Nanobody candidates against a helix-turn-helix domain protein from Flavobacteriales

Target, helix-turn-helix domain-containing protein (possibly one domain of it): MSTIQFIGTTPNDLINQIKDEIIPSLRNELSAEFQPKEPTKYLSIAEVCEMLQIDRGTLANWRKKKILTAYGIENRVFFKRSEIDDYITQNKLN
Starting nanobody, the first template, with each chain numbered sequentially: DVQLQESGGGLVQAGGSLRLSCAASGSGSGFFMMGWWRQAPGKEREFVARIRRSGETLLADSVKGRFTISIDSAENTLALQMNRLKPEDTAVYYCFAFNSNEYWGQGTQVTVSS

Structure prediction before any mutation:
């Protein structure tokens, strides 16, 4: 019976490799799997803030200045995805 | 270093027309949108019209059918054609531009006499 020994790799190194490589990859695959199959035509305030990396105060100021258009359905506020994409495209970095 | 310069304001009789212009100077890329706001004495600054880089326009209800907003790409100038002016249109008109930063002009006075 021979003993197998991993030179330069400890059990902690293997655990860290699982943490650093496997778990994030699995998490990314699960996140992609749960995304809507069809793109949302309208976005919430929270979704716009996340996409543009701005806070709600900045978005409120942009609404006030007609930079972005808000749409109301009852007491909910939405934004067209196409307007957000147009803004992002206009500001792409070279 | 972007500066906006309005021109074309003045005194006009009710029913008349004026054409405002806004020239952008300084270094920078194009704007996502440009537009016009106005402020009458004792009132808050209010939206008049804006035009996006795509060409899409939006006008305030109070000026629809009377005002037209356009961009002259050859001269890189924003224009506001104001027809059938009313005394209620009397205000300082400000040029606005946005490209991630907000830029405002100094304003030009429009006075419509009855």
């Amino acid at each position: 019976m021979s003993t197998i020994q991993f030179i330069g790799t400890t059990p902690n190194d293997l655990i860290n490799q699982i943490k650093d490589e496997i778990i994030p990859s699995l998490r990314n695959e699960l996140s992609a799997e749960f995304q809507p199959k069809e793109p949302t035509k309208y976005l919430s305030i929270a979704e716009v803030c996340e996409m543009l990396q701005i806070d709600r105060g900045t978005l409120a100021n942009w609404r006030k200045k007609k930079i972005l258009t808000a749409y109301g359905i009852e007491n909910r506020v939405f934004f067209k995805r196409s307007e957000i994409d147009d803004y992002i495209t206009q500001n792409k970095l070279n | 270093d972007v500066q906006l310069q309005e021109s074309g304001g003045g005194l006009v009789q009710a029913g008349g027309s004026l054409r405002l212009s806004c020239a952008a100077s300084g270094s920078g890329s194009g704007f996502f949108m440009m537009g016009w706001w106005r402020q009458a004495p004792g009132k808050e600054r209010e939206f008049v019209a804006r035009i996006r880089r795509s060409g899409e326009t939006l006008l305030a209800d109070s000026v629809k059918g009377r005002f037209t907003i356009s961009i002259d790409s050859a001269e890189n100038t924003l224009a506001l054609q104001m027809n059938r002016l009313k005394p209620e249109d009397t205000a300082v008109y400000y040029c606005f531009a946005f490209n991630s930063n907000e830029y405002w002009g100094q304003g030009t006075q429009v006075t419509v006499s009855s």
Nothing here was measured in the laboratory; the structures and the effects on binding are all computed predictions.

1. The first candidate carried p.Arg52Met + p.Phe96Val and was far inferior to the template by the score. In the template, Arg52 in CDR2 hydrogen-bonded to the backbone of target Ile67 and to Thr69, and packed against Glu83 while forming a salt bridge with it. Phe96 in CDR3 lay against Lys65 and Ile67. The candidate's pose was too uncertain to give new contacts. Methionine has no charge to offer Glu83, which may explain part of the loss. The template stayed as it was.

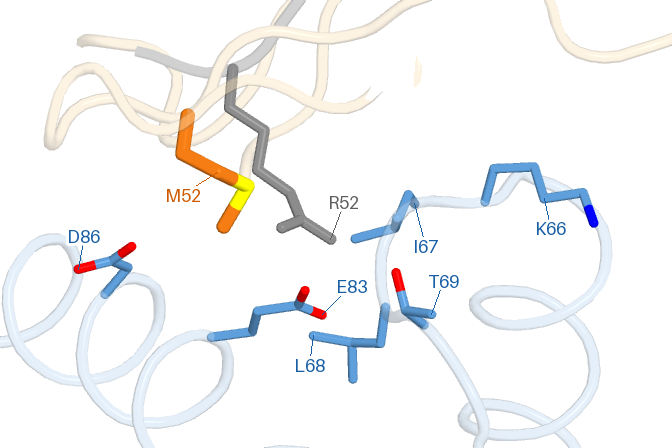
Close-up of p.Arg52Met near target residues Lys66, Ile67, Thr69 and Glu83, with the old side chain in gray, the new one in orange and the target in blue. Dashes in these pictures mark polar contacts in a single prediction; the text goes by what most predictions agree on, which may be fewer bonds.

2. With p.Arg52Thr + p.Phe98Tyr there was a large predicted loss against the same template. Phe98, in CDR3, had packed on target Trp62, Ile67 and Tyr87, while Arg52 held its bonds to Ile67, Thr69 and Glu83. No trustworthy placement was obtained for either new residue. Threonine is short and uncharged, so it probably could not replace the salt bridge to Glu83; the effect of the tyrosine cannot be separated from it. Neither swap was kept.

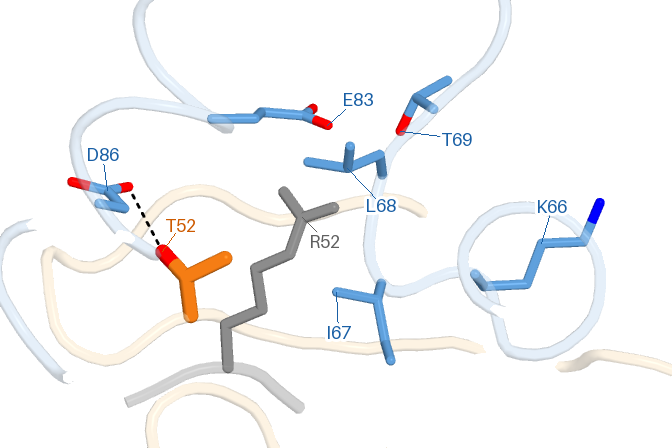
Close-up of p.Arg52Thr beside target residues Lys66, Ile67, Thr69 and Glu83.

3. Next came p.Met33Pro + p.Arg53Asn, for which predicted binding was far weaker. Met33 in CDR1 had rested on target Lys66 and Ile67, and Arg53 in CDR2 on Gln90. The model did not settle on a dependable pose, so the new contacts are unknown. Proline is smaller and more rigid than methionine, and a poorer fit in the loop is one possible reason. The template was unchanged.

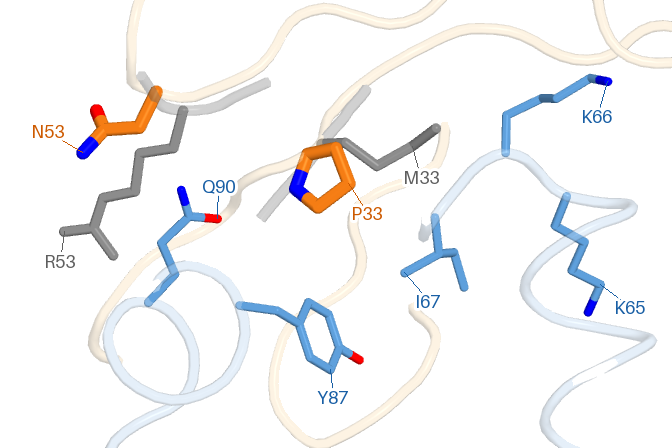
Close-up of p.Met33Pro + p.Arg53Asn around target residues Lys66, Ile67 and Gln90.

4. The candidate with p.Phe32Gln + p.Arg52Lys was inferior by the score, a plain loss rather than a large one. Phe32, in CDR1, had packed on target Ile67, Asp86, Tyr87 and Gln90; Arg52 had its hydrogen bonds and its salt bridge to Glu83. The new arrangement could not be modelled with confidence. Glutamine gives up an aromatic ring, which plausibly cost packing, while lysine at least keeps the positive charge. The pair was set aside.

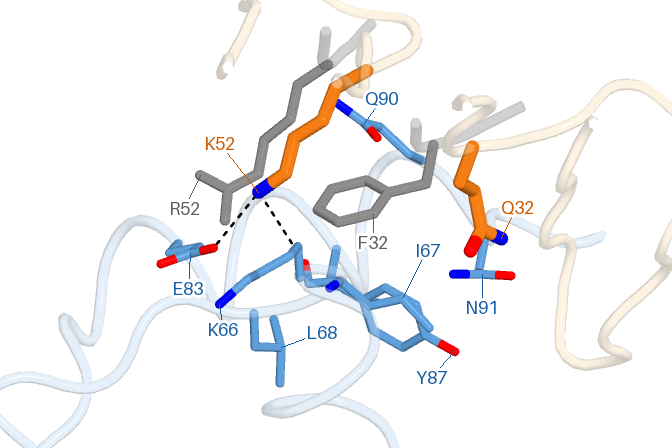
Close-up of p.Phe32Gln + p.Arg52Lys near target residues Ile67, Glu83, Tyr87 and Gln90.

5. For p.Met33Gly + p.Phe98Gly, the score showed a large predicted loss. Met33 had covered target Lys66 and Ile67, and Phe98 had packed on Trp62, Ile67 and Tyr87. No reliable pose followed. Glycine has no side chain beyond a hydrogen, so both hydrophobic contacts were presumably lost, though the share of each is unknown. The template carried on unaltered.

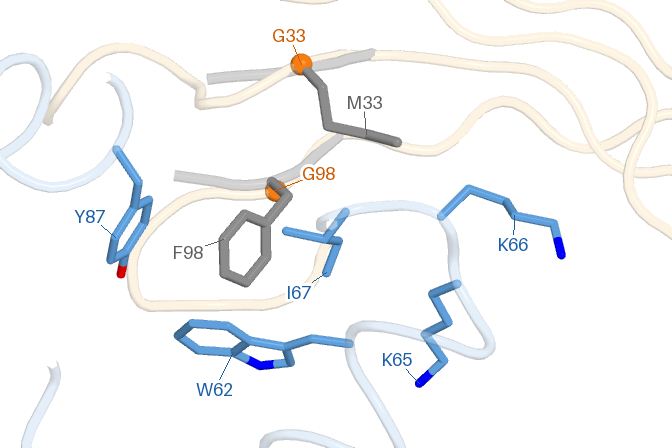
Close-up of p.Met33Gly + p.Phe98Gly, laid onto the earlier design's pose, by target residues Trp62, Lys66, Ile67 and Tyr87.

6. Enlarging two CDR3 rings with p.Phe96Trp + p.Phe98Trp left the candidate far inferior by the score. In the template, Phe96 packed on target Lys65 and Ile67, and Phe98 on Trp62, Ile67 and Tyr87. Where the tryptophans would sit could not be predicted with confidence. Both swaps preserve aromaticity, so extra bulk is a likely difficulty, at one position or both. Neither was carried forward.

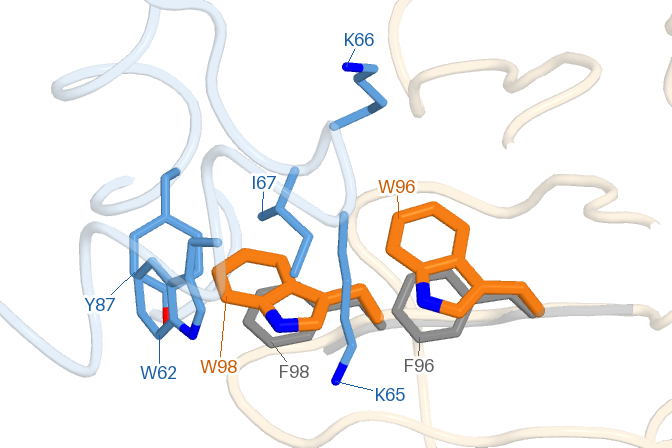
Close-up of p.Phe96Trp + p.Phe98Trp, laid onto the earlier design's pose, by target residues Trp62, Lys65, Ile67 and Tyr87.

7. Predicted binding was much weaker for p.Phe98Val + p.Asn99Leu. Phe98 had its packing on target Trp62, Ile67 and Tyr87; its CDR3 neighbour Asn99 made only light contact with Gln90 and Asn91. The altered loop had no well-determined position. Valine is smaller and not aromatic, so it probably filled the space by Trp62 and Tyr87 less well. Leucine's part remains unresolved, and the template stood.

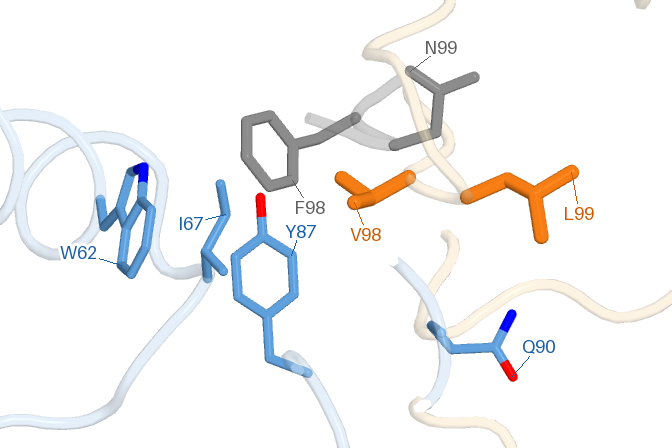
Close-up of p.Phe98Val + p.Asn99Leu near target residues Trp62, Ile67, Tyr87 and Gln90.

8. The swaps p.Arg52Lys + p.Phe96Thr together brought a large predicted loss. Arg52 had bonded to target Ile67, Thr69 and Glu83, and Phe96 had packed on Lys65 and Ile67. The resulting pose was not dependable. Lysine retains the charge, so the loss may owe more to threonine, which is small and polar where a ring had been, but the pair does not prove it. The template was kept.

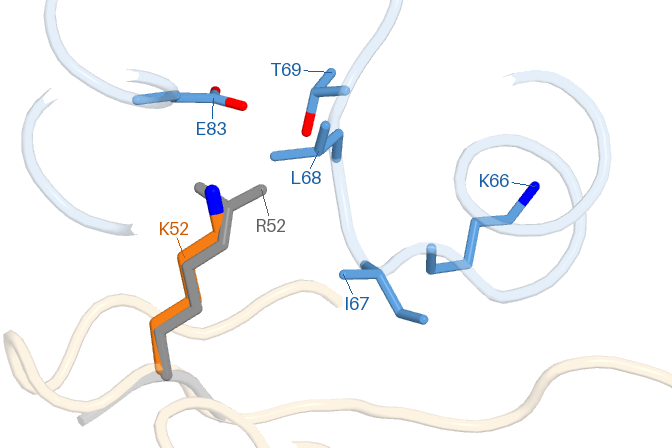
Close-up of p.Arg52Lys, laid onto the earlier design's pose, near target residues Lys66, Ile67, Thr69 and Glu83.

9. By the score, p.Phe32Trp + p.Phe96Pro was far inferior to the template. Phe32 of CDR1 had packed on target Ile67, Asp86, Tyr87 and Gln90, and Phe96 of CDR3 on Lys65 and Ile67. The new contacts could not be assigned. Proline removes the aromatic ring at 96, a probable cost; whether the larger ring at 32 also hurt cannot be told. Both swaps were dropped.

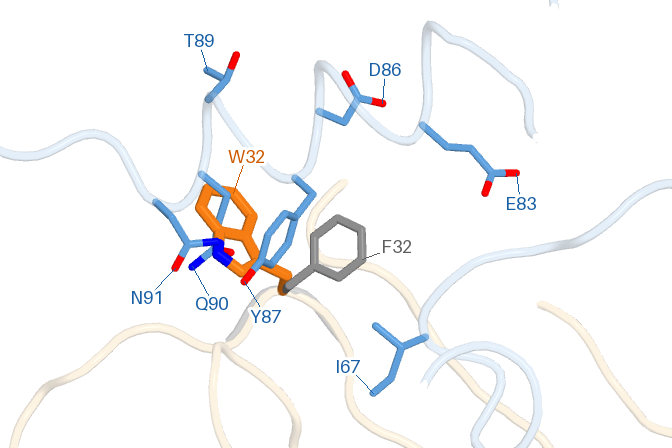
Close-up of p.Phe32Trp, laid onto the earlier design's pose, among target residues Ile67, Asp86, Tyr87 and Gln90.

10. A further candidate, p.Arg52Pro + p.Phe98Val, showed a large predicted loss. It altered the arginine that bonded to target Ile67, Thr69 and Glu83, and the phenylalanine that packed on Trp62, Ile67 and Tyr87. The model gave no firm placement for the result. Proline can supply neither the charge nor the side-chain hydrogen bonds of arginine, which probably contributed, alongside the smaller residue at 98. The template did not change.

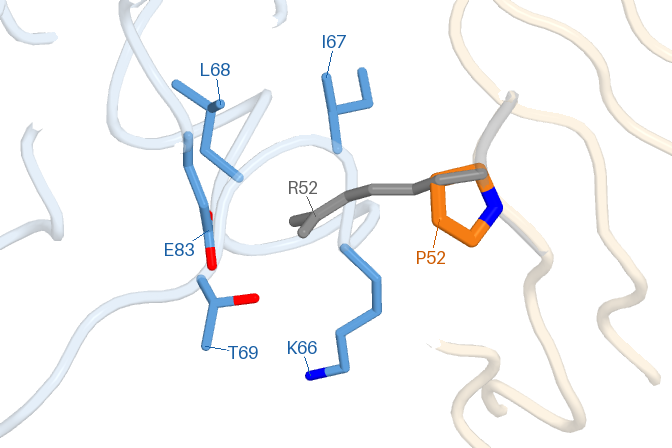
Close-up of p.Arg52Pro, laid onto the earlier design's pose, near target residues Lys66, Ile67, Thr69 and Glu83.

11. The combination p.Arg52Phe + p.Arg53Asn was inferior by the score, though not drastically, and here the new contacts could be read. Phe52 still packed on target Glu83 but lost the salt bridge and the hydrogen bonds to Ile67 and Thr69. Asn53 exchanged packing on Gln90 for a hydrogen bond to it. Nearby, Arg50 bonded to Thr69 instead of the backbone of Lys66. Losing a positive charge beside Glu83 is the likeliest cost. The template remained in place.

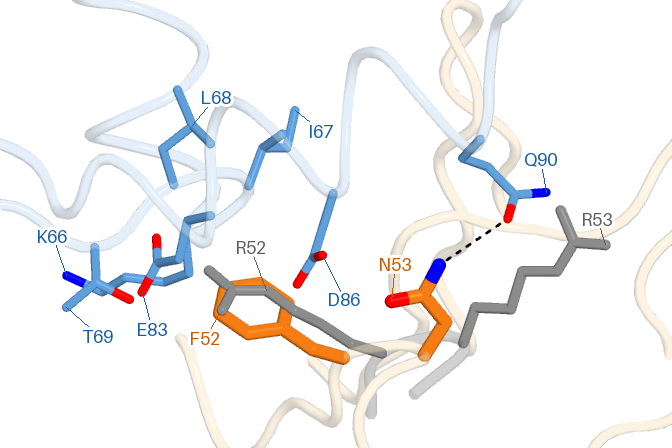
Close-up of p.Arg52Phe + p.Arg53Asn with target residues Lys66, Ile67, Thr69, Glu83 and Gln90.

12. Predicted binding was far weaker with p.Phe98Asp + p.Asn101Ile. Phe98 had packed on target Trp62, Ile67 and Tyr87, whereas Asn101, also in CDR3, had no lasting contact with the target. The new pose was unreliable. Aspartate puts a negative charge in place of a hydrophobic ring, a probable reason for the loss, although the isoleucine was not tested separately. Neither swap was retained.

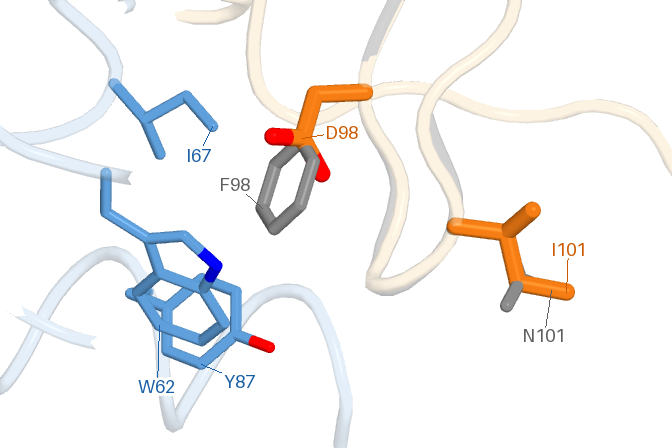
Close-up of p.Phe98Asp + p.Asn101Ile, laid onto the earlier design's pose, near target residues Trp62, Ile67 and Tyr87.

13. The candidate p.Phe32Tyr + p.Arg53Ile was superior by the score, so both swaps entered the template. Tyr32 kept the packing on target Ile67, Asp86 and Tyr87, added Leu68, and hydrogen-bonded to the backbone of Glu83; its packing on Gln90 went. Ile53 still packed on Gln90. Arg50 gained a hydrogen bond to Thr69, and the backbone of Asn99 gained one to Asn91. Tyrosine keeps the ring and adds a polar hydroxyl, which may account for some of the gain, but the swaps were not separated.

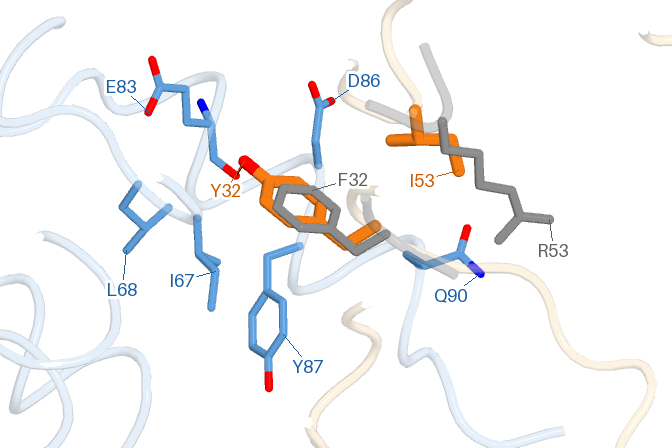
Close-up of p.Phe32Tyr + p.Arg53Ile with target residues Ile67, Leu68, Glu83, Asp86, Tyr87 and Gln90.

14. Built on that updated template, p.Ser100Arg + p.Asn101Arg gave a further predicted gain and was carried forward. Ser100 in CDR3 had only grazed target Tyr87 and Asn91; Arg100 packed on Asn91. Position 101 had no steady target contact before or after. Asn99 now bonded to Asn91 through its side chain rather than its backbone, and framework Trp104 packed on Lys65. The longer side chain at 100 probably helped by reaching Asn91, while any contribution from Arg101 is not explained by contacts.

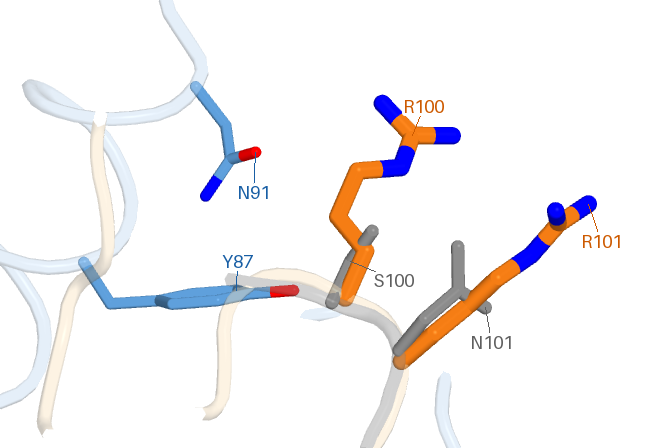
Close-up of p.Ser100Arg + p.Asn101Arg near target residues Tyr87 and Asn91.

15. Against the template now holding all four swaps, p.Gly30Leu + p.Tyr32Phe was inferior by the score. Both positions lie in CDR1. Leu30 preserved the backbone hydrogen bond to target Gln90, and Phe32 preserved the packing on Ile67, Leu68, Asp86 and Tyr87. What disappeared was the tyrosine's hydrogen bond to the backbone of Glu83, a likely source of the loss, though Leu30 may also have contributed. Tyr32 and Gly30 stayed.

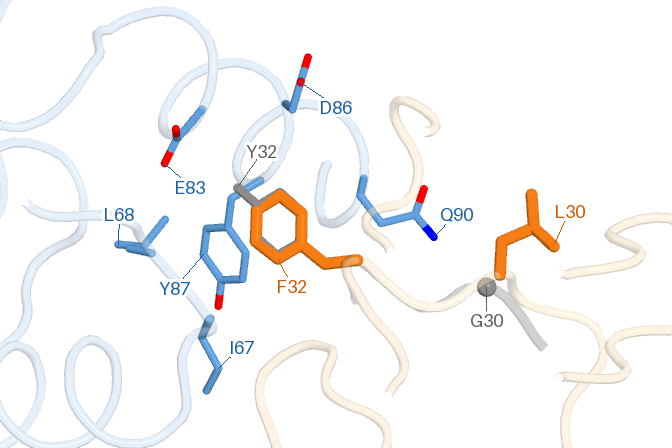
Close-up of p.Gly30Leu + p.Tyr32Phe with target residues Ile67, Leu68, Glu83, Asp86, Tyr87 and Gln90.

16. With p.Leu58Glu + p.Asn99Arg, predicted binding was weaker than the template's. Leu58 in CDR2 had scarcely met target Lys66; Glu58 packed on it and formed a salt bridge. Arg99 bonded to Asn91 through its backbone, replacing the side-chain bond of Asn99. Arg50 packed on Lys66 but lost its hydrogen bond to Thr69. The lost side-chain bonds may have outweighed the new salt bridge, but the contacts do not settle it. Neither swap was adopted.

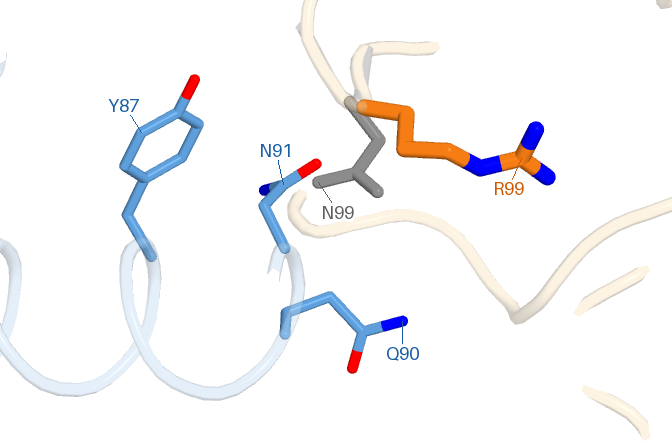
Close-up of p.Asn99Arg near target residues Tyr87, Gln90 and Asn91.

The best design overall was the template from candidate 14, with p.Phe32Tyr + p.Arg53Ile + p.Ser100Arg + p.Asn101Arg. It was far superior to the starting nanobody by the score, and its modelled interface carries moderate confidence.

Final nanobody: DVQLQESGGGLVQAGGSLRLSCAASGSGSGFYMMGWWRQAPGKEREFVARIRISGETLLADSVKGRFTISIDSAENTLALQMNRLKPEDTAVYYCFAFNRREYWGQGTQVTVSS

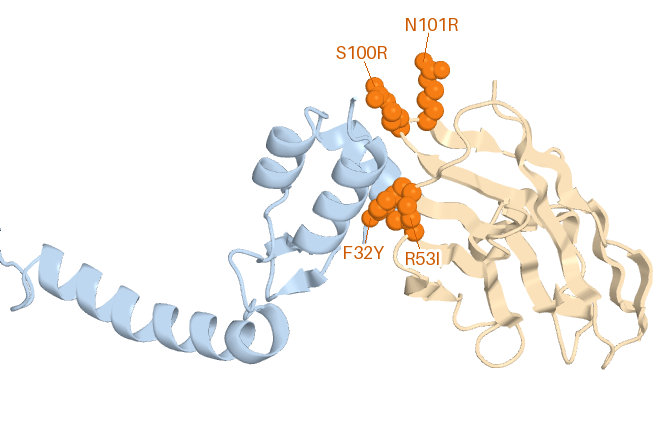
The whole final complex, with the target in pale blue, the nanobody in pale orange and the four changed side chains as orange spheres.

The predictions favor a binder that sets aromatic side chains against the target's Trp62, Ile67 and Tyr87 and places a positive charge beside Glu83. Arginine at 52 meets that second need: methionine, threonine, lysine, proline and phenylalanine all came with losses, and lysine's suggest that charge alone may not suffice. At 98, phenylalanine is favored over smaller, larger, more polar or charged replacements, and at 96 over valine, tryptophan, threonine and proline. Every one of these swaps had a partner, so the cost of each alone is unknown.

At 32, tyrosine looks best, combining packing with a hydrogen bond to the backbone of Glu83; it came with a gain, and its removal with a loss, each time beside another swap. Met33 is best left in place of proline or glycine. Isoleucine at 53 suits Gln90, Asn99 is worth keeping for Asn91, and arginine at 100 adds packing there. The things to avoid are stripping rings from the hydrophobic center, putting a negative charge at 98, and trusting a new salt bridge, such as the one to Lys66, to guarantee a better design.